# Mutating a minibinder against bacterial triosephosphate isomerase

The target was a bacterial triosephosphate isomerase.

Target sequence: MPTPSRRSRSWQRCGRRSNRMRPDGQIPEKIVLANWKASLSPAAAARWLDAFAGRYRPSTRLRVVLAIPFLMLVEARARRGELPGVVLAAQDVSPFPQGSYTGATPADWLRGLVDYVLVGHRERRRYFHESNQDAANKVSEVLAAELTPILCAGREGLAGQLAALETAELEKTILACTPEEAEALELGRNIAAVADAARYFAKMTGGRPVLYGGGVHYSNVAELIVLPELAGVMVAGGSLDPAAFAVLLANAEQALTSGA

Starting binder sequence: SLLDTIDPRSPTEEEIDAAIDYVRREIEKASREGDHSPETVKELEKQVRMVLYMLRYSGSKNPELLRKFKELEELLERFLAQ

Co-folded model of the target and the binder:
């Protein structure tokens, strides 16, 4: 498999990839997703990409994903030659197909720009009143566009979010465990508790890949990324400085290389 | 189309039922005409998803509507397999 278009087994959508050991005995590829949120202006984003270019080198052990605002996707995609091994995600999408929905971005327009779409993030629910039905429709639109949804949830909300999905959709979806801030502080200091949360998500979803997002930093990523219960991590504040993010990636790579 | 006349966030059960019947007739028409063009396939898939979204927003547990929708999905699958 590594082998992409290489022929792409590895880039068959992440949702089809198991956390189990690959047939050749290598540790499965892990995701490190940078969620910039709305923290970088377009000018700052351009400088971020300038500073990051050449700092990270592709790895068979990591898939680096940048989840960035819509306004920046076209430029970032055009600059992909400067960012070998990096793929993009959208931070949101319309719950409806293209139509009379002023201000919306349909998932179909993200084809060719991104591989992943974040759906159901706590900040969308809190600040933009997104319902479980909205998130479920976004998952359906992302899948119809042949993109991979990453459904964000906390433990308390997970059951309600899953109840709104079809089983066939869930089977193509990556989960992100994104606890509330207070819980994230506790979990980020307790690796065993992170593993327990990931096992809960796996139990509730029939073994879907799970990312952990909450207090991930260059100082703790090595302990998190090696957890067999995780398909990877989601990094917010720790991704906003490109030099610090490069250190985070190097620490994750080192842990996966030496964690035999 | 009929689907454009229905608010997907607040459909009645009668509107959902009519939407299912409308999309069924659209799939049957494409099948009779042998129209499997990419444009037609994409439109039919979109129409079935819009009915799904109406059902989700409505919260309906009406077993007859749910059964009719399941049959619609099966009809689409058979059409796509041709």
């Amino acid at each position: 498999m590594p082998t992409p278009s290489r022929r792409s087994r590895s880039w068959q959508r992440c949702g089809r990839r198991s956390n189990r050991m690959r047939p050749d005995g290598q540790i499965p590829e892990k995701i490190v997703l940078a969620n910039w949120k709305a923290s970088l202006s377009p000018a700052a984003a351009a400088r971020w990409l300038d500073a990051f270019a050449g700092r990270y080198r592709p790895s068979t052990r990591l898939r680096v994903v940048l989840a960035i605002p819509f306004l920046m996707l076209v430029e970032a995609r055009a600059r992909r030659g400067e960012l070998p091994g990096v793929v993009l995600a959208a931070q949101d999408v319309s719950p409806f197909p293209q139509g009379s929905y002023t201000g919306a971005t349909p998932a179909d327009w993200l084809r060719g720009l991104v591989d992943y779409v974040l759906v159901g993030h706590r900040e969308r629910r809190r600040y933009f009143h997104e319902s479980n039905q909205d998130a479920a429709n976004k998952v359906s639109e992302v899948l119809a566009a042949e993109l991979t949804p990453i459904l964000c949830a906390g433990r308390e909300g997970l059951a309600g979010q899953l109840a709104a999905l079809e089983t066939a959709e869930l089977e193509k979806t990556i989960l992100a465990c994104t606890p509330e801030e207070a819980e994230a502080l506790e979990l980020g200091r307790n690796i065993a508790a992170v593993a327990d949360a990931a096992r809960y998500f796996a139990k509730m979803t029939g073994g879907r890949p799970v990312l952990y997002g909450g207090g991930v930093h260059y100082s703790n990523v090595a302990e998190l990324i090696v957890l067999p219960e995780l398909a990877g991590v989601m990094v917010a504040g720790g991704s906003l400085d490109p030099a610090a993010f490069a250190v985070l990636l190097a620490n994750a790579e080192q842990a996966l290389t030496s964690g035999a | 189309s009929l689907l454009d006349t229905i608010d997907p966030r607040s459909p009645t059960e009668e509107e959902i039922d009519a939407a299912i019947d409308y999309v069924r007739r659209e799939i049957e028409k494409a099948s009779r005409e042998g129209d499997h063009s990419p444009e037609t396939v994409k439109e039919l898939e979109k129409q079935v998803r819009m009915v799904l979204y109406m059902l989700r927003y409505s919260g309906s547990k009406n077993p007859e509507l749910l059964r009719k929708f399941k049959e619609l999905e099966e009809l689409l699958e058979r059409f796509l397999a041709q």

Every structure and every effect on binding described here was predicted by computer rather than measured.

1. Y53F removed the hydroxyl from Tyr53, on the binder's second helix. This tyrosine lay against the target's Asn137, Ser140 and Glu141 and hydrogen-bonded to Glu141. Set against the parent sequence, here the starting binder, the mutant showed inferior predicted binding. Phenylalanine kept the packing but lost the hydrogen bond, suggesting that the hydroxyl mattered on this polar surface.

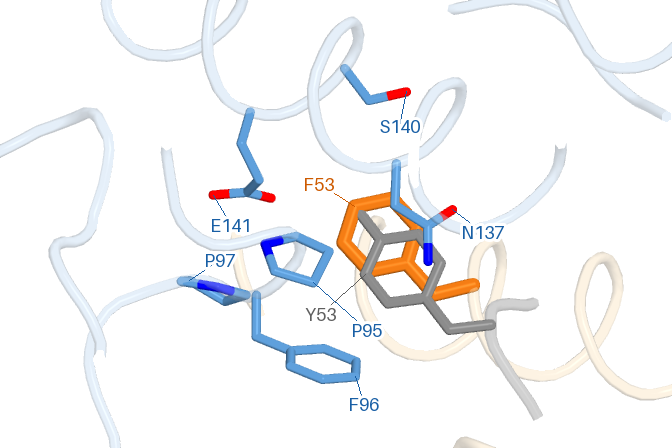
Y53F near the target's Asn137, Ser140 and Glu141, with the old side chain gray, the new one orange and target residues blue. Only one of the repeated predictions is pictured each time, with dashes for its possible hydrogen bonds; a bond that most other predictions lack is treated as absent in the text.

2. K42R exchanged one positive side chain for another on the second helix, where Lys42 formed a salt bridge with the target's Asp108. With K42R in place, the target was predicted to be engaged worse than by the parent sequence. Arginine found no lasting partner, and the binder's Arg56 also lost its hydrogen bond to the backbone of target Ala164. Keeping the charge did not preserve the salt bridge, perhaps because arginine differs in reach and shape.

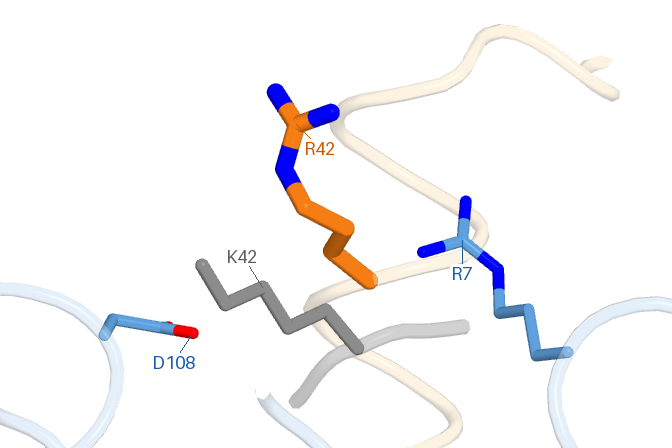
K42R with the target's Arg7 and Asp108.

3. R56Q replaced Arg56, also on the second helix. This arginine rested against the target's Gln133 and Ala136, hydrogen-bonded to Asn137, Ser140 and the backbones of Ala136 and Ala164, and formed a salt bridge with Glu169. Once R56Q was in the sequence, predicted affinity was lower. Glutamine touched and hydrogen-bonded to Gln133 alone, and the binder shifted, making new contacts with the target's Arg9 and Trp11. A shorter, neutral side chain probably could not sustain the arginine's network.

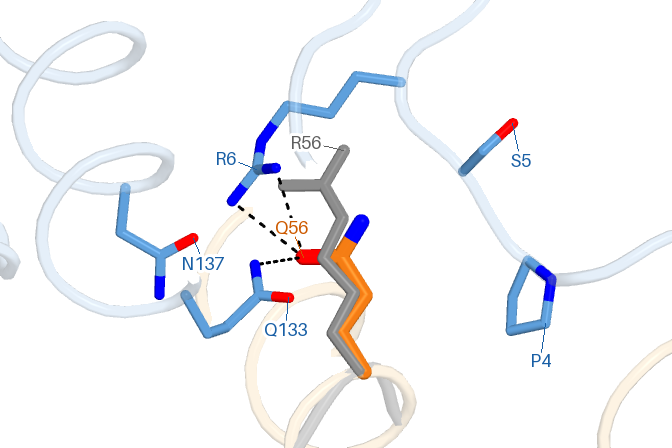
R56Q with the target's Gln133 and Asn137, the old binder laid onto the new pose.

4. Y53W put a larger ring in place of the tyrosine lying along the target's Asn137, Ser140 and Glu141. The mutation was expected to weaken the complex greatly. The mutant could not be placed reliably on the target, so its contacts were unknown. The bulky indole may have been a poor fit for the tyrosine's space.

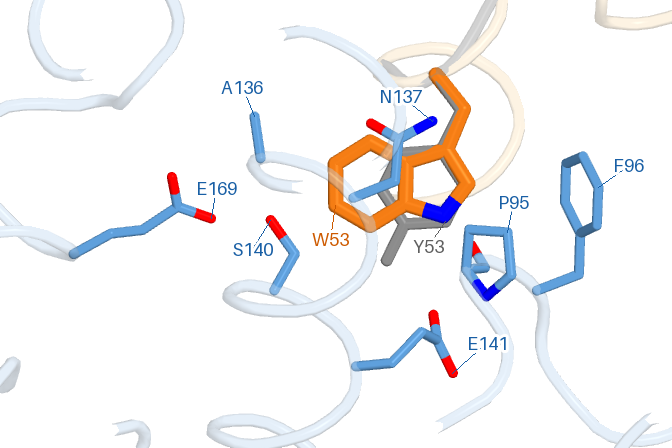
Y53W near the target's Asn137, Ser140 and Glu141, the mutant laid onto the earlier design's pose.

5. R49Y replaced Arg49, a second-helix residue that paired with the target's Glu141 and leaned on Ala144. Introduced into the parent sequence, it produced a large loss in predicted binding. Again no trustworthy binding arrangement emerged. Giving up a flexible, positive side chain beside a glutamate was a plausible cause, though the ring's bulk could also have contributed.

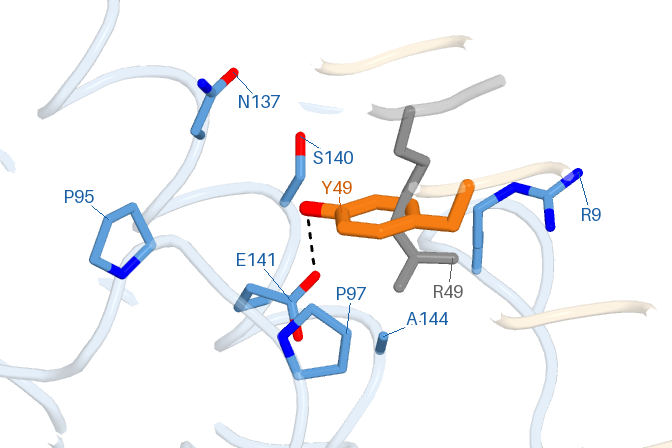
R49Y near the target's Glu141 and Ala144.

6. Y53T put a small, hydroxyl-bearing residue where tyrosine had covered the target's Asn137, Ser140 and Glu141. Compared with the parent sequence, its computed binding was far inferior. The binder moved, and threonine touched target Phe96 and hydrogen-bonded to Asn137, with no contact to Glu141. Taken with Y53F, this suggested that the site favored both the ring and a hydroxyl held at its far end.

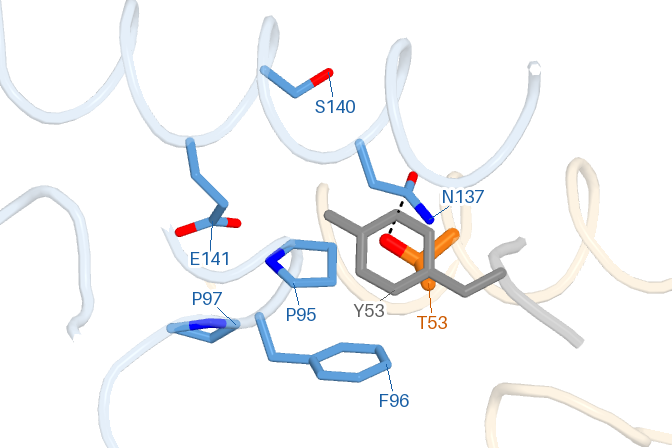
Y53T near the target's Phe96, Asn137 and Glu141.

7. L52K placed a positive charge on the second helix, where Leu52 only grazed the target's Ser140 and Glu166. With L52K in place, the modelled binder engaged the target better than the parent sequence did. Lysine formed salt bridges with target Glu166 and Glu169, so an underused hydrophobic position now complemented an acidic patch, the likely source of the gain. The binder's Glu73 also ended up near the like-charged Glu166. L52K was carried forward into the parent sequence.

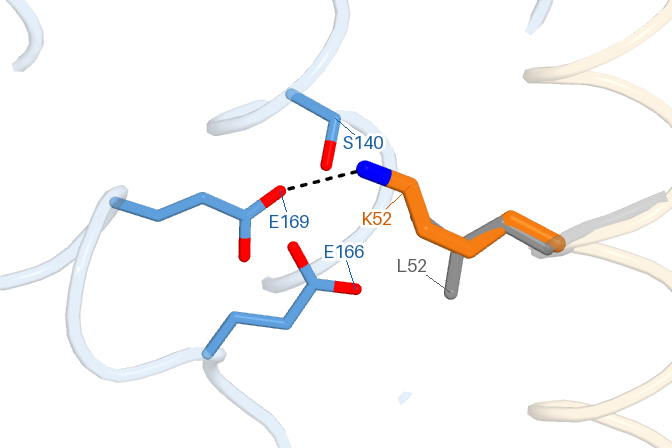
L52K with the target's Ser140, Glu166 and Glu169.

8. E73R+E77K reversed two charges on the binder's third helix. Glu73 sat close to the target's Glu166, while Glu77 had no persistent contact with the target. Once both mutations were in the sequence, predicted affinity was higher. Arg73 formed a salt bridge with Glu166, and Lys77 remained out of contact. Turning repulsion into attraction was a plausible explanation, but neither mutation was tested alone, and Lys77 could have acted through longer-range electrostatics. Both joined L52K in the parent sequence.

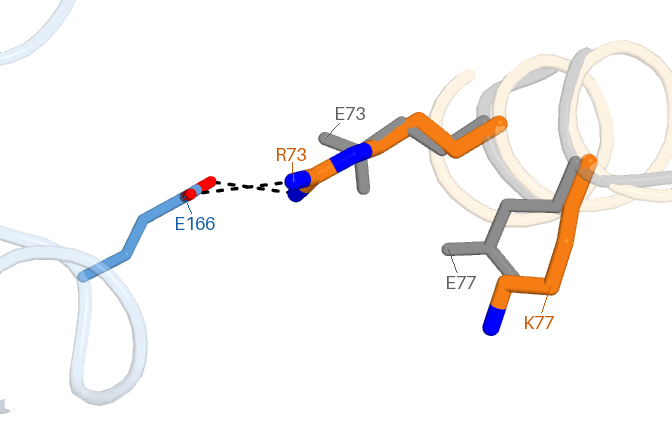
E73R+E77K with the target's Glu166.

9. K42R was tried on the updated parent sequence, in which Lys42 paired with the target's Asp108 but also lay near its positive Arg111. The mutation was expected to leave the complex essentially unchanged, and it was not kept. As in mutant 2, arginine made no stable contact. This time, losing the salt bridge may have been offset by escaping Arg111, and the binder's Arg56 kept its bond to target Ala164. The cost of a mutation could evidently depend on its background.

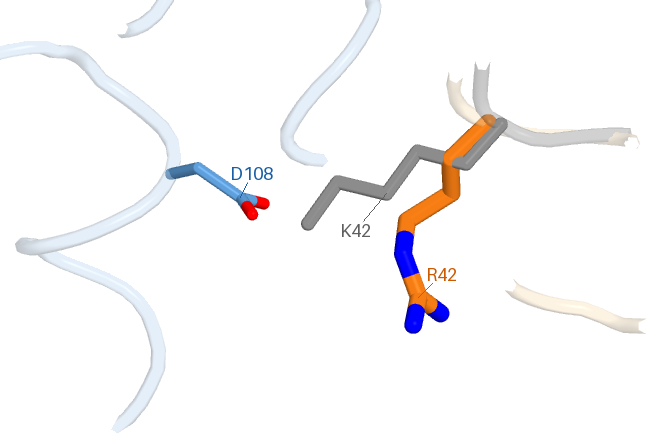
K42R with the target's Asp108.

10. K46P+R56Q changed two second-helix residues. Lys46 lay against the target's Pro97 and hydrogen-bonded to the backbone of Gln98, while Arg56 held its network around target Asn137, Ser140 and Glu169. Introduced together, the mutations produced a loss in predicted binding. Proline still touched Pro97 but lost the hydrogen bond, Gln56 reached only Gln133, and the salt bridge from binder Lys42 to target Asp108 disappeared. R56Q had been unfavorable alone in the starting binder, so any added cost of proline, which tends to disrupt helices, remained uncertain.

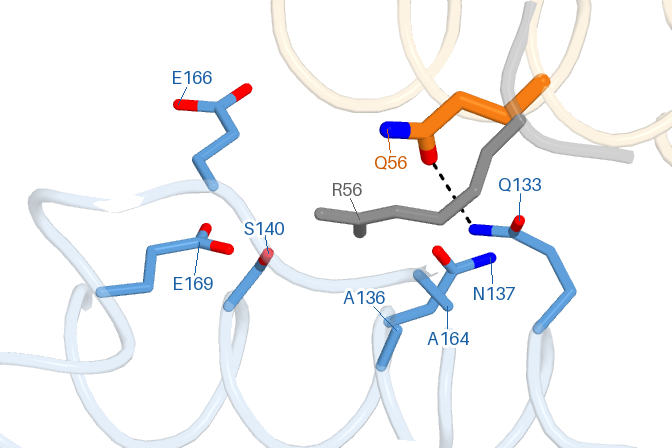
The R56Q mutation of this pair, with the target's Gln133, Asn137, Ser140 and Glu169.

11. R9Y+R56N removed two binder arginines. Arg9, in a loop near the binder's N-terminus, formed a salt bridge with the target's Asp134, and Arg56 bridged to Glu169 amid its hydrogen bonds. Against the parent sequence, the mutant's predicted binding was inferior. Tyr9 and the binder's Tyr53 now rested on target Phe96, while Asn56 merely lay against Gln133. The added aromatic packing apparently did not repay the lost polar contacts, although the two mutations' shares could not be separated.

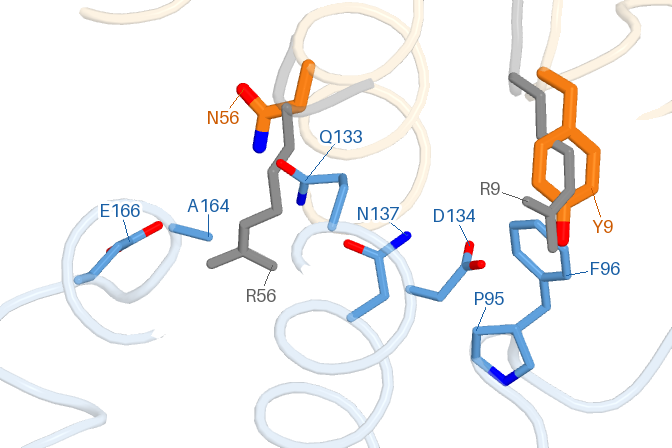
R9Y+R56N with the target's Phe96, Gln133, Asp134 and Asn137.

12. M50Q made a polar substitution on the second helix, where Met50 nestled against Phe96 and Pro97 in a target loop. With M50Q in place, the target was predicted to be engaged about as well as by the parent sequence, which was retained. Glutamine kept the Pro97 contact but lost Phe96. The binder's Pro8 and Tyr57 also covered Phe96, which may have made methionine's contribution dispensable.

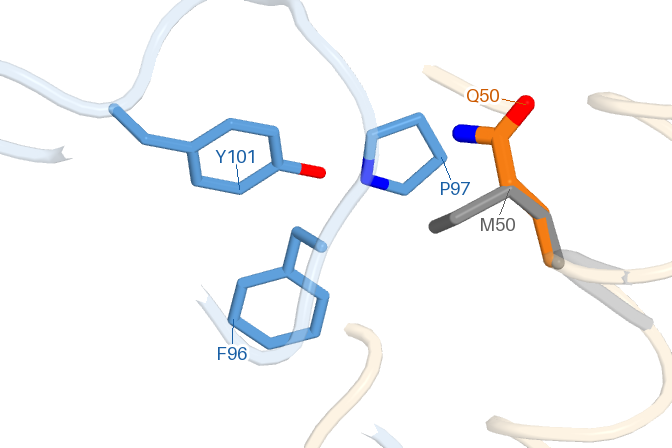
M50Q with the target's Phe96, Pro97 and Tyr101.

13. K52N replaced the lysine that paired with the target's Glu166 and Glu169 and, in this parent sequence, hydrogen-bonded to Ser140. Once K52N was in the sequence, computed affinity was lower. Asparagine only brushed Glu166. Since leucine had also been inferior to lysine, the position seemed to reward length and positive charge rather than polarity alone.

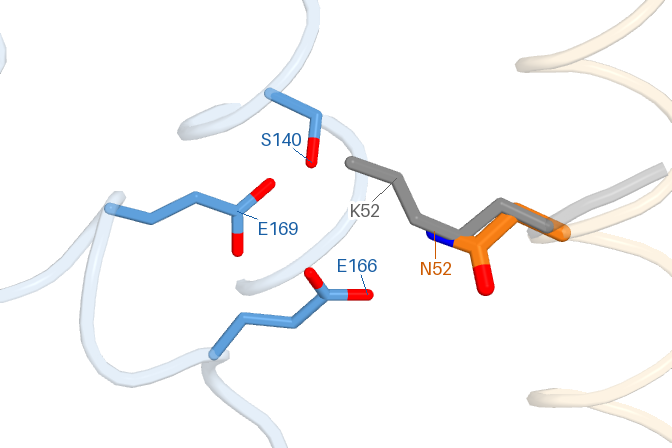
K52N with the target's Ser140, Glu166 and Glu169.

14. Y57T shrank Tyr57, a second-helix residue that lay against the target's Phe96, Gln133, Asp134 and Asn137 and hydrogen-bonded to Asp134 and Asn137. The mutation was expected to weaken the complex. Threonine made only glancing contact with Gln133 and Asn137, and the binder's Lys46 lost its bond to the backbone of target Gln98. Threonine was probably too short to supply either the ring's packing or its hydrogen bonds.

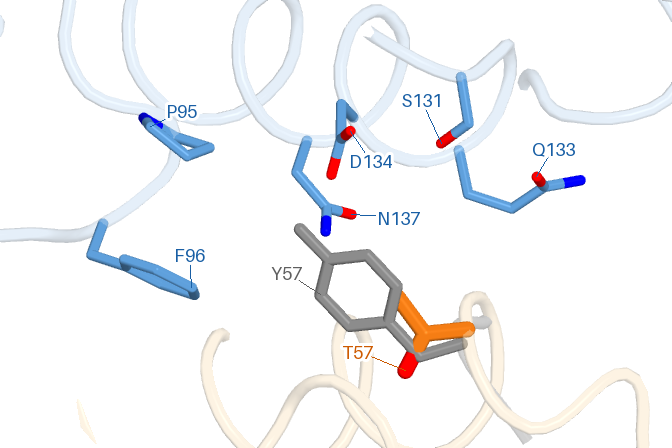
Y57T with the target's Phe96, Gln133, Asp134 and Asn137.

15. R56Y substituted an aromatic residue for the arginine that tied together the target's Ala136, Asn137, Ser140, Ala164 and Glu169. Introduced into the parent sequence, it produced a loss in predicted binding. Tyrosine lay against target Gln133 and hydrogen-bonded to Glu166, but the original polar network was gone. Size alone apparently could not replace a charged group able to donate hydrogen bonds in several directions.

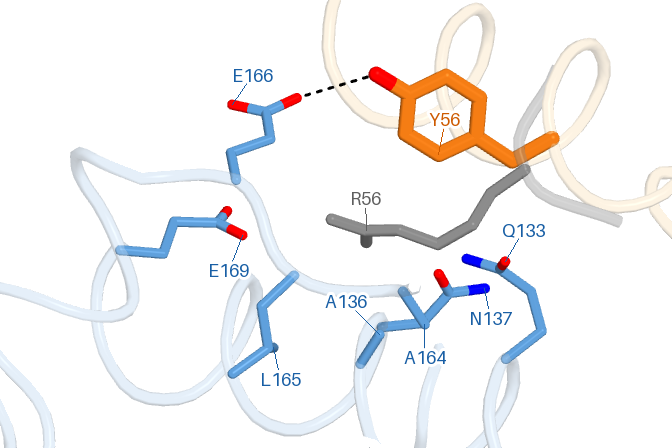
R56Y with the target's Gln133, Asn137, Glu166 and Glu169.

16. Y53R+R56L replaced both the tyrosine bonded to the target's Glu141 and the arginine paired with Glu169. Set against the parent sequence, the mutant had far inferior predicted binding. Arg53 formed a salt bridge with Glu141, hydrogen-bonded to the backbone of target Pro95 and touched Phe96 and Asn137, while Leu56 touched only Ala164. The binder's Met50 lost contact with Phe96 and Pro97, and its Lys46 lost the bond to Gln98. The new contacts presumably could not offset these losses, though neither mutation could be blamed individually.

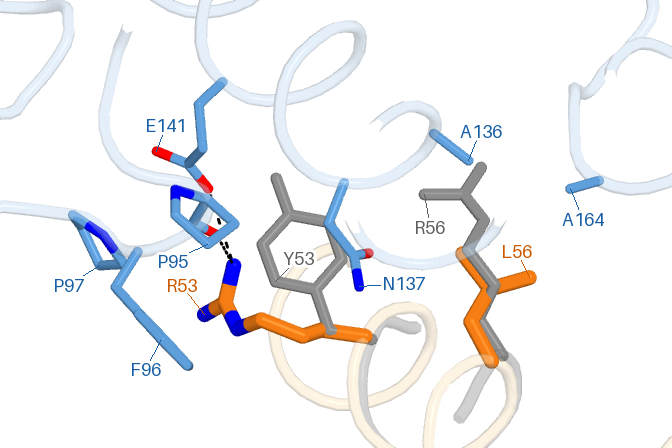
Y53R+R56L with the target's Pro95, Phe96, Glu141 and Ala164.

The best design was mutant 8, carrying L52K+E73R+E77K. It was predicted to bind far better than the starting binder, with a confidently modelled interface.

Final binder sequence: SLLDTIDPRSPTEEEIDAAIDYVRREIEKASREGDHSPETVKELEKQVRMVKYMLRYSGSKNPELLRKFKELRELLKRFLAQ

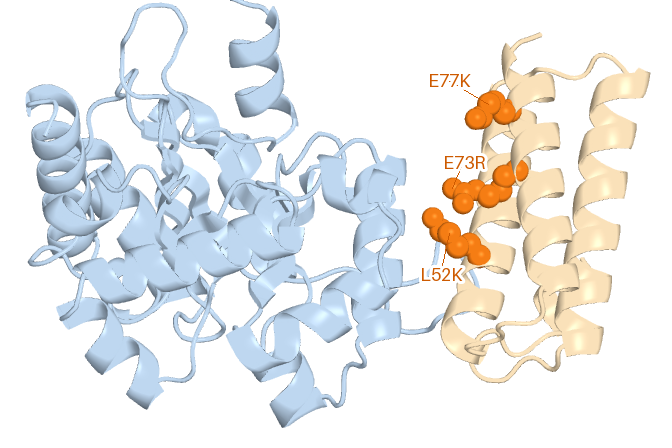
The final complex, with the target pale blue, the binder pale orange and the side chains that differ from the start as orange spheres.

Overall, the predictions favored a binder whose second helix offered long, positive side chains and tyrosines to a polar, acidic target surface. Binder Arg49 paired with target Glu141, and Arg56 joined Glu169 to a web of hydrogen bonds. Tyr53 and Tyr57 combined packing with hydrogen bonds, the former to Glu141 and the latter to Asp134 and Asn137. The gains came from adding positive charge toward target Glu166 and Glu169, through Lys52 and then Arg73, the latter tested only alongside Lys77.

Around this core, binder Arg9 paired with target Asp134 and Lys46 held the loop at Pro97 and Gln98, though neither was mutated alone. Position 50 tolerated glutamine, and at position 42 lysine did at least as well as arginine. The predictions argued against neutral residues at binder positions 49, 52 and 56, against replacing either tyrosine, even with phenylalanine at 53, and probably against leaving an acidic side chain near the target's Glu166.